The starting design is an 82-residue minibinder that rests against a bacterial transcriptional regulator, mainly through its second and third helices. Structures and effects on binding all come from a model's predictions, with no assay behind them.

Target sequence: MRAHTLSRQLREGNLFAEQCPSREVLKHVTSRWGVLILVALRDGTHRFSDLRRKMGGVSEKMLAQSLQALEQDGFLNRVSYPVVPPHVEYSLTPLGEQVSDKVAALADWIELNLPQVLAQRERLSDGG

Starting binder sequence: PLVEITEELVSLAFRELRRYKRENGDGPSDEEFVGYFFRNILGVDPAEVEDDDFDFLLWAADVGEDNMTEEDRATVRAYIAR

Here is the predicted structure of the unmutated complex.
Amino acid sequence: MRAHTLSRQLREGNLFAEQCPSREVLKHVTSRWGVLILVALRDGTHRFSDLRRKMGGVSEKMLAQSLQALEQDGFLNRVSYPVVPPHVEYSLTPLGEQVSDKVAALADWIELNLPQVLAQRERLSDGG
Amino acid sequence: PLVEITEELVSLAFRELRRYKRENGDGPSDEEFVGYFFRNILGVDPAEVEDDDFDFLLWAADVGEDNMTEEDRATVRAYIAR
């Protein structure tokens, strides 16, 4: 029963269906800025400005949109603090911690294998 | 500083937020609005705005002018006066 159900899901290709909700979630957590947000928040709570400074090259618009998507997926807590100085903070939900583990593993793999990737890129750029 | 948070600036931000929501609906976040406000209304790169000033306006937008309590308004006055 369980093995048959899993096999059917794989054959139906939920991730390969264009309108599958899984693809929207996948897009959010694997985007350039989504990965960085999920990794950064492993270190604890951040304000918007903290994330913007940590994530070199991100525009405020892209950061805002990425945060909104991750929050709507249930991966982030967003808490408003009216005390001085007033601010909004972001942190990972329990579900966000789980998905952050997955994207951090991908980021770690990239860092460990970066020399090989760059060497291959150099060979192809030189034309052989 | 490139921007000074005054009563006039906060009043402008709330007026522009109302216009922004009329034009764009409820889809865009308050984070997106605050970035837009500095960049497109004030002509200032949000990256050059003091962190506390950006975060203050984000908090104010999140609360919403019509939802501010007297404690919230006191916080606004205290921030402006700092």

The binder's second helix lies against the target's helix running from Glu60 to Gln68. Its third helix brings acidic side chains to the target's Arg47, Arg52, Arg53 and Arg78, and nonpolar ones to Phe48, Val88 and a proline-rich loop spanning Pro82 to Pro86. Its fourth helix also reaches that loop. Each round modifies the incumbent, the best design so far.

Round 1 tries Asp51His. The binder's aspartate sits against the target's Ser49 and forms salt bridges with Arg52 and Arg53. My guess from the prediction is that this weakens binding. Histidine still touches Ser49 and Arg53, but the salt bridges go, probably because a mostly neutral ring cannot stand in for a carboxylate.

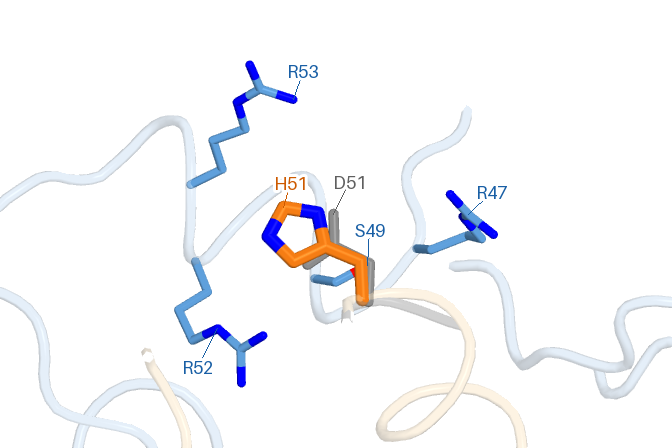
Asp51His near Arg47, Ser49, Arg52 and Arg53, with the old side chain gray, the new one orange and target residues blue. Here and below, any dashes link polar atoms that lie close in one sampled model; the text follows the consensus of the predictions, so the two can differ.

Round 2 makes Asp62Trp, replacing a salt bridge to the target's Arg78 and a hydrogen bond to Ser80. The computed annotation is affinity-neutral. Tryptophan lies against Arg78, Ser80 and Val88, while the binder's Asp30 picks up a salt bridge to Arg78. Together these may offset the lost polar bonds.

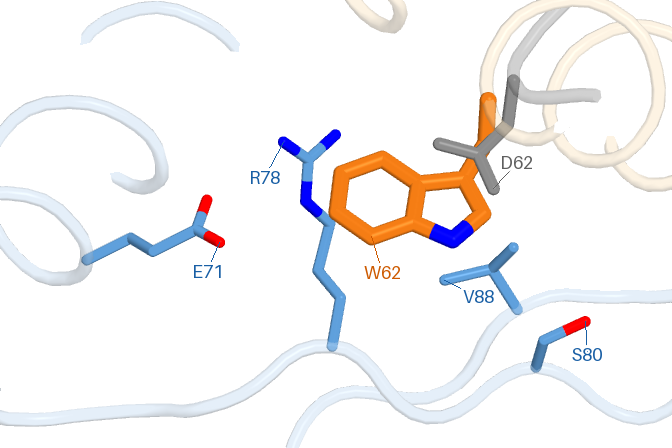
Asp62Trp with the target's Glu71, Arg78, Ser80 and Val88.

In round 3, Glu32Val removes a side chain that lies along the target's Lys61 and hydrogen-bonds to Gln65. The variant is predicted to be a worse binder than the incumbent. Valine only grazes Ala64 and Gln65, and seems too short and nonpolar for the job.

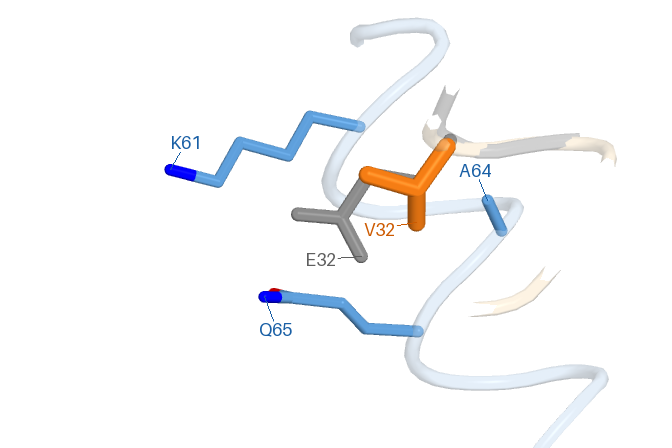
Glu32Val with the target's Lys61, Ala64 and Gln65.

Round 4 tests Asp30Trp, at a second-helix position that just brushes the target's Arg78. The modelled interface is plausibly less stable. Tryptophan makes no more of Arg78 than aspartate does, and the contacts offer no clear reason for the decline.

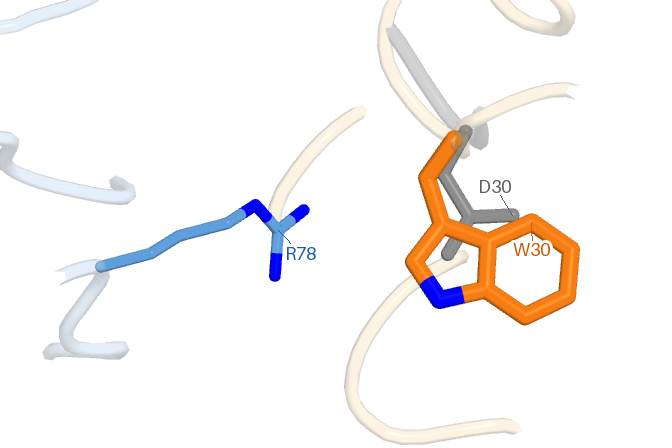
Asp30Trp beside the target's Arg78.

Round 5 combines Asp30Pro + Ala47Glu. The original residues make only glancing contact, with the target's Arg78 and Arg52 respectively. The predicted binding outlook is likely neutral. Pro30 stays at the fringe of Arg78, and Glu47 skims Arg52 and Arg53 without forming a salt bridge, so both appear peripheral.

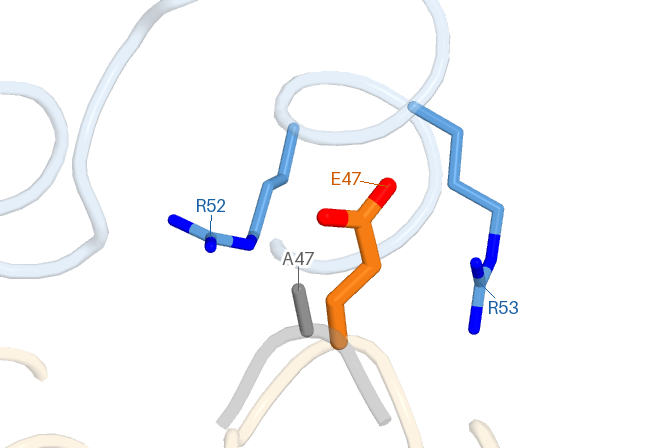
Ala47Glu near the target's Arg52 and Arg53.

Round 6 introduces Asp52Phe, where the binder's third helix forms a salt bridge with the target's Arg47. Predicted affinity falls sharply relative to the incumbent. The model cannot settle on a binding pose, which suggests that this spot needs the charge, cannot accommodate the ring, or both.

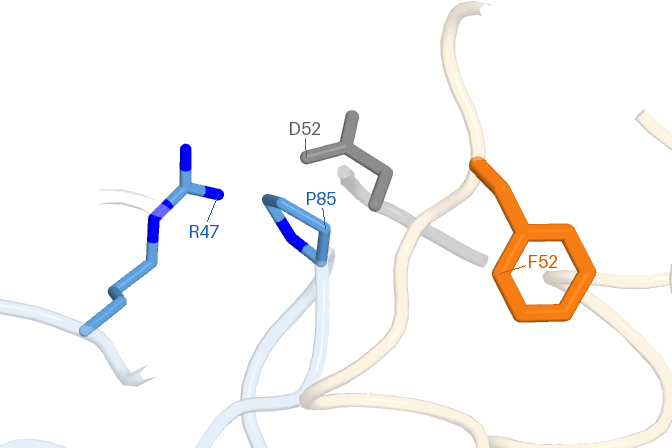
Asp52Phe laid onto the earlier design's pose, with the target's Arg47 and Pro85.

Round 7 pairs Asp30Glu + Trp59Leu. Asp30 is at the edge of the target's Arg78, while Trp59 hydrogen-bonds to Ser80 and rests on Pro82, Pro86 and His87. Going by the model, my guess is that the pair greatly weakens binding. No reliable pose emerges. Losing the broad indole ring is the natural suspect, though this round cannot separate the substitutions.

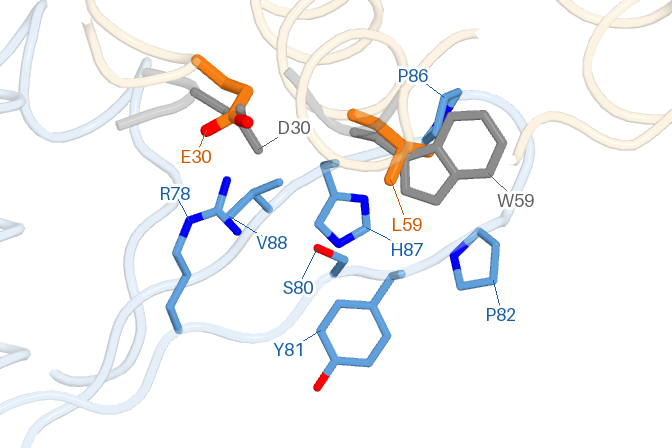
Trp59Leu + Asp30Glu, with target residues including Arg78, Ser80, Pro82, Pro86 and His87.

Round 8 brings Glu31Asp + Asp62Ala. Glu31 touches the target's Phe48 and Ala64, hydrogen-bonds to Tyr90 and pairs with Arg78, while Asp62 engages Arg78 and Ser80. The predicted annotation is affinity-neutral. Asp31 preserves the salt bridge and hydrogen bond despite being shorter, and Ala62 hardly reaches the target. As in round 2, the charge at binder position 62 looks dispensable.

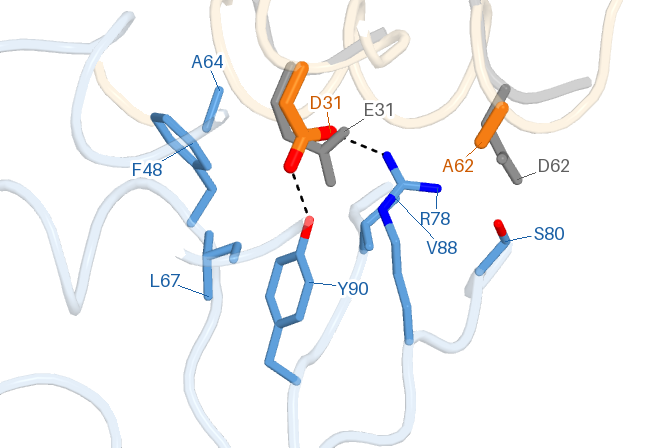
Glu31Asp + Asp62Ala, with target residues including Phe48, Ala64, Arg78, Ser80 and Tyr90.

Round 9 tries Asp55Ser + Leu58Phe. Asp55 forms a salt bridge with the target's Arg47, hydrogen-bonds to Ser49 and touches His87, and Leu58 rests on Val88. The variant is modelled as a far worse binder than the incumbent. Its placement on the target is uncertain, and the lost charge, the added bulk or both could be responsible.

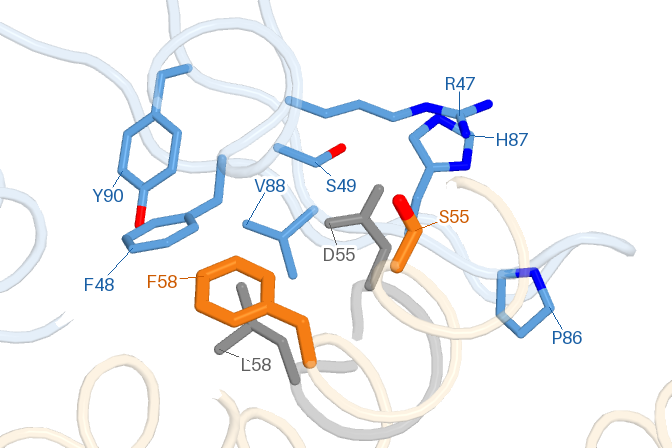
Asp55Ser + Leu58Phe, with target residues including Arg47, Phe48, Ser49, His87 and Val88.

Round 10 makes Ala47Glu + Trp59Phe, changing the alanine near the target's Arg52 and the tryptophan bound to Ser80 and the proline-rich loop. The predicted interface is plausibly as stable as before. Phe59 covers Ser80, Tyr81, Pro82, Pro86 and His87, while Glu47 ends up near the like-charged Glu60. An aromatic face, which stacks well on proline rings, seems more important here than the indole's hydrogen bond.

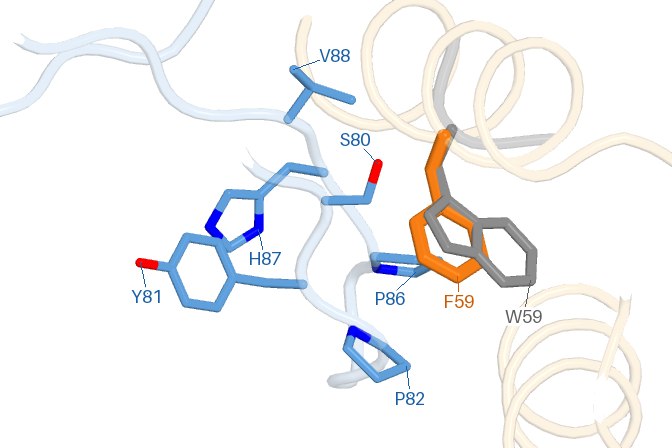
Trp59Phe with the target's Ser80, Tyr81, Pro82, Pro86, His87 and Val88.

Round 11 tests Gly27Thr, in a binder loop whose backbone hydrogen-bonds to the target's Gln68. The computed outlook for binding is likely neutral. Threonine keeps that bond and adds nothing, as might be expected of a contact that needs no side chain.

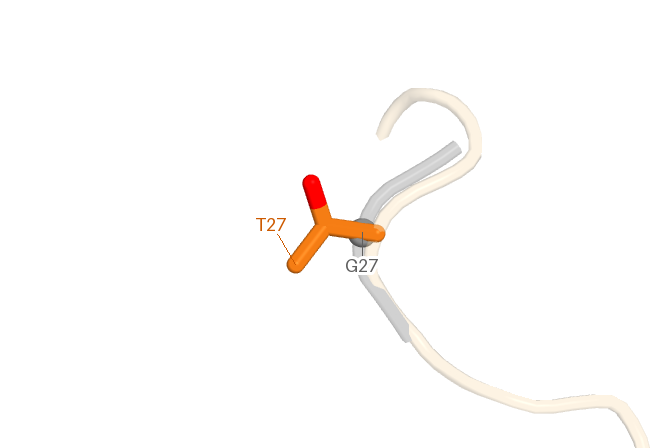
Gly27Thr, with no target residue close enough to be drawn.

Round 12 takes Leu58Phe by itself, enlarging the side chain that meets the target's Val88. Modelled affinity decreases relative to the incumbent. Phenylalanine reaches Phe48 and Tyr90 as well, but the binder's Glu31 stops packing against Tyr90 and Gly27 loses its bond to Gln68. The ring may be crowding its neighbors. The drop is smaller than in round 9, implying that Asp55Ser contributes there.

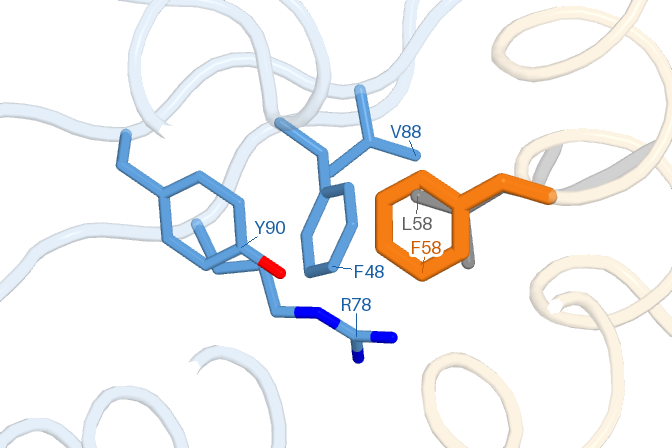
Leu58Phe with the target's Phe48, Arg78, Val88 and Tyr90.

Round 13 introduces Thr75Val in the fourth helix, where threonine hydrogen-bonds to the backbone of the target's Pro82 and touches Pro86. My guess, on the strength of the prediction, is that it tightens binding. Valine trades the hydroxyl for a methyl group and nestles against both prolines, apparently a better match for this nonpolar loop. The variant becomes the incumbent.

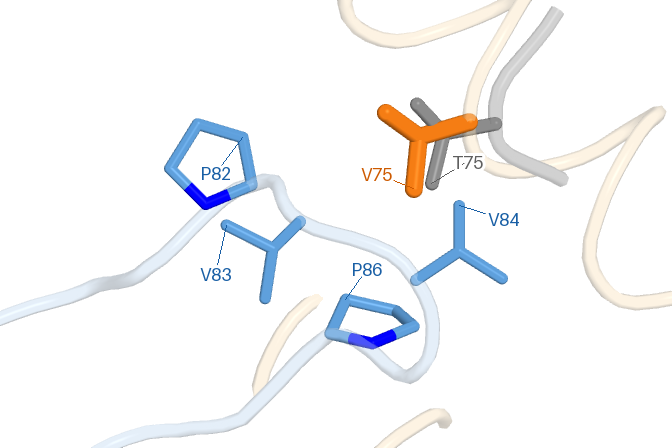
Thr75Val with the target's Pro82, Val83, Val84 and Pro86.

In round 14, Asp55Lys reverses the charge of a residue that engages the target's Arg47, Ser49 and His87 in the starting design. The model's annotation is strongly affinity-reducing. No convincing pose is found. Lysine would face repulsion from Arg47, and the serine variant in round 9 also fares badly, so the carboxylate itself probably matters.

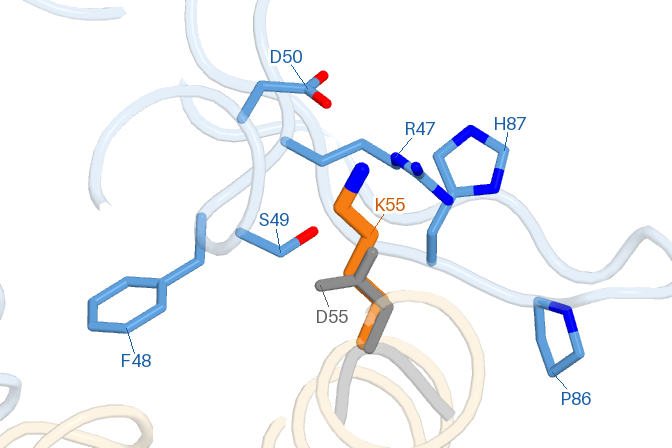
Asp55Lys laid onto the earlier design's pose, with target residues including Arg47, Ser49 and His87.

Round 15 combines Arg39Met + Asp51Ser. Arg39 pairs with the target's Glu60, and Asp51 pairs with Arg52 and Arg53 while sitting near the like-charged Asp50. This variant is expected to be a much poorer binder than the incumbent. Met39 has no lasting hold on the target, and Ser51 offers only a hydrogen bond to Arg53. Losing salt bridges at both sites is the likely cause, though their shares are unknown.

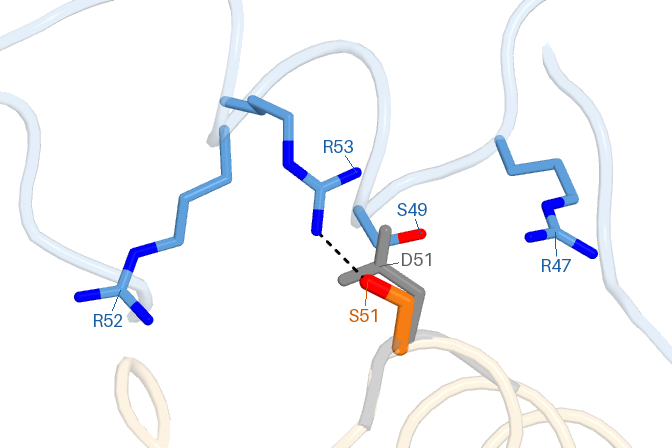
Asp51Ser with the target's Arg47, Ser49, Arg52 and Arg53.

Round 16 makes Gly35Ser, at a point in the second helix that scarcely meets the target's Glu60. The computed interface is plausibly more stable. Serine now sits against Glu60, and the third helix's contacts shift: Asp51 gives up its salt bridge to Arg52 and hydrogen-bonds to Ser49, while Asp55 trades Ser49 for the backbone of Val88. Filling a small gap may help, as may replacing a flexible glycine within a helix. Ser35 joins Val75 in the incumbent.

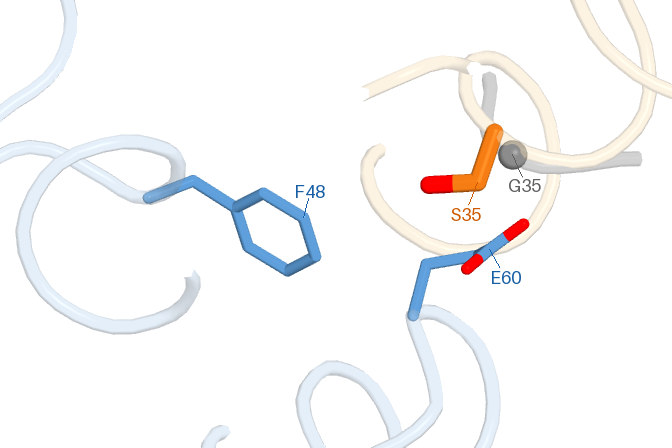
Gly35Ser with the target's Phe48 and Glu60.

Round 17 tries Lys21Arg + Val75Ala. Lys21, in the first helix, has no regular contact with the target, and Val75 now rests on Val84 and Pro86. The predicted binding outlook is strongly negative. Arg21 also stays clear of the target, and Ala75 reaches only Pro82. Reduced coverage of the loop is the more obvious explanation, although neither substitution is tested alone.

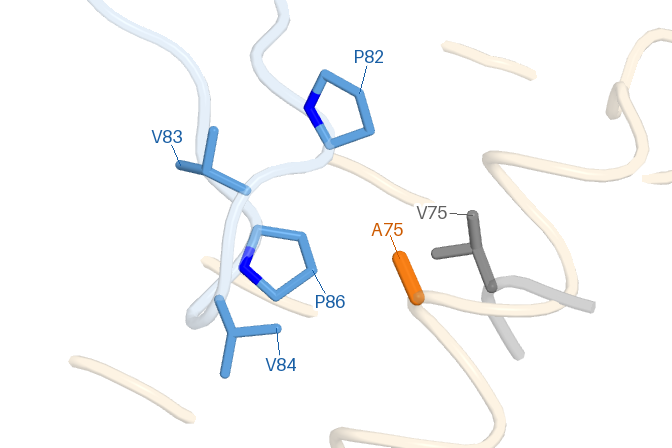
Val75Ala with the target's Pro82, Val83, Val84 and Pro86.

Round 18 applies Trp59Leu alone, to a ring that in the incumbent lies on the target's Pro82 and Pro86. Computed affinity drops steeply. The model again finds no dependable pose, so this substitution could by itself account for round 7. Since phenylalanine is tolerated in round 10, the site seems to call for a flat aromatic surface that leucine lacks.

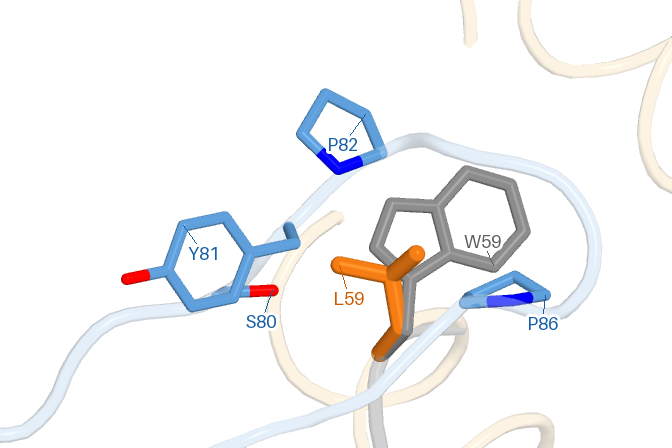
Trp59Leu laid onto the earlier design's pose, with the target's Ser80, Tyr81, Pro82 and Pro86.

Round 19 pairs Ser29Pro + Asp62Thr. Ser29, in the loop before the second helix, touches the target's Gln68, and Asp62 forms a salt bridge with Arg78. My reading of the prediction is that the pair strengthens binding. Pro29 spreads across Ala64, Gln65 and Gln68 and may stiffen the loop, while Thr62 leans on Arg78 and hydrogen-bonds to it. Nearby, the salt bridge to Arg47 passes from the binder's Asp55 to Asp51. Neither substitution can claim the gain alone, and both are kept.

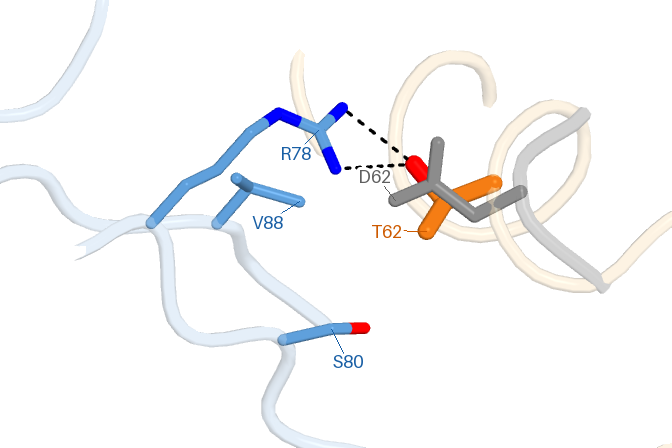
Asp62Thr with the target's Arg78, Ser80 and Val88.

That variant is the best design overall. It carries Ser29Pro + Gly35Ser + Asp62Thr + Thr75Val and is predicted to bind far better than the start, with a confidently modelled interface.

Final binder sequence: PLVEITEELVSLAFRELRRYKRENGDGPPDEEFVSYFFRNILGVDPAEVEDDDFDFLLWAATVGEDNMTEEDRAVVRAYIAR

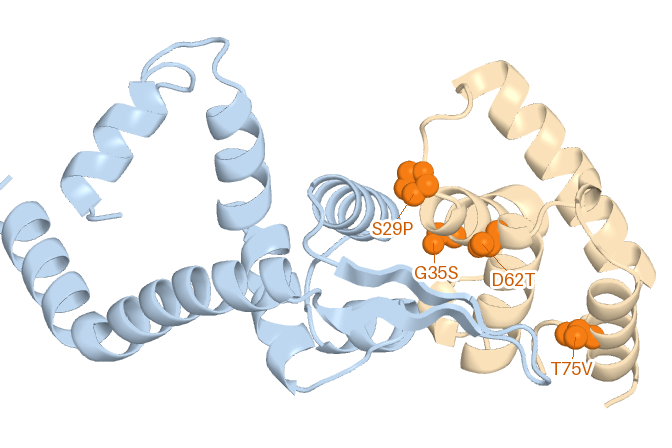
The whole final complex, with the target pale blue, the binder pale orange and the side chains that differ from the start as orange spheres.

The predictions favor a binder that meets the target's arginines with acids and its proline-rich loop with nonpolar surface. Facing Arg47, Ser49 and Arg53, that means aspartates at binder positions 51, 52 and 55. On the loop, it means an aromatic ring at 59 and valine at 75, supported in the final model by the binder's Phe56, Ala78 and Tyr79. Against the target's Val88, leucine at 58 is preferred to phenylalanine.

Along the second helix, the predictions favor keeping an acid at 31 for the target's Arg78 and Tyr90, and glutamate at 32 for Lys61 and Gln65. Glu60 is best met by serine at 35 and probably by arginine at 39. Position 62 accepts varied side chains and needs no charge, with threonine favored in combination with proline at 29.

The changes to avoid, by these predictions, are removing or reversing the charges in the aspartate cluster, putting leucine at 59, shortening 32 to valine, and probably shrinking 75 to alanine. Large rings at 30, 52 and 58 also fare poorly in the model, even where they touch more of the target.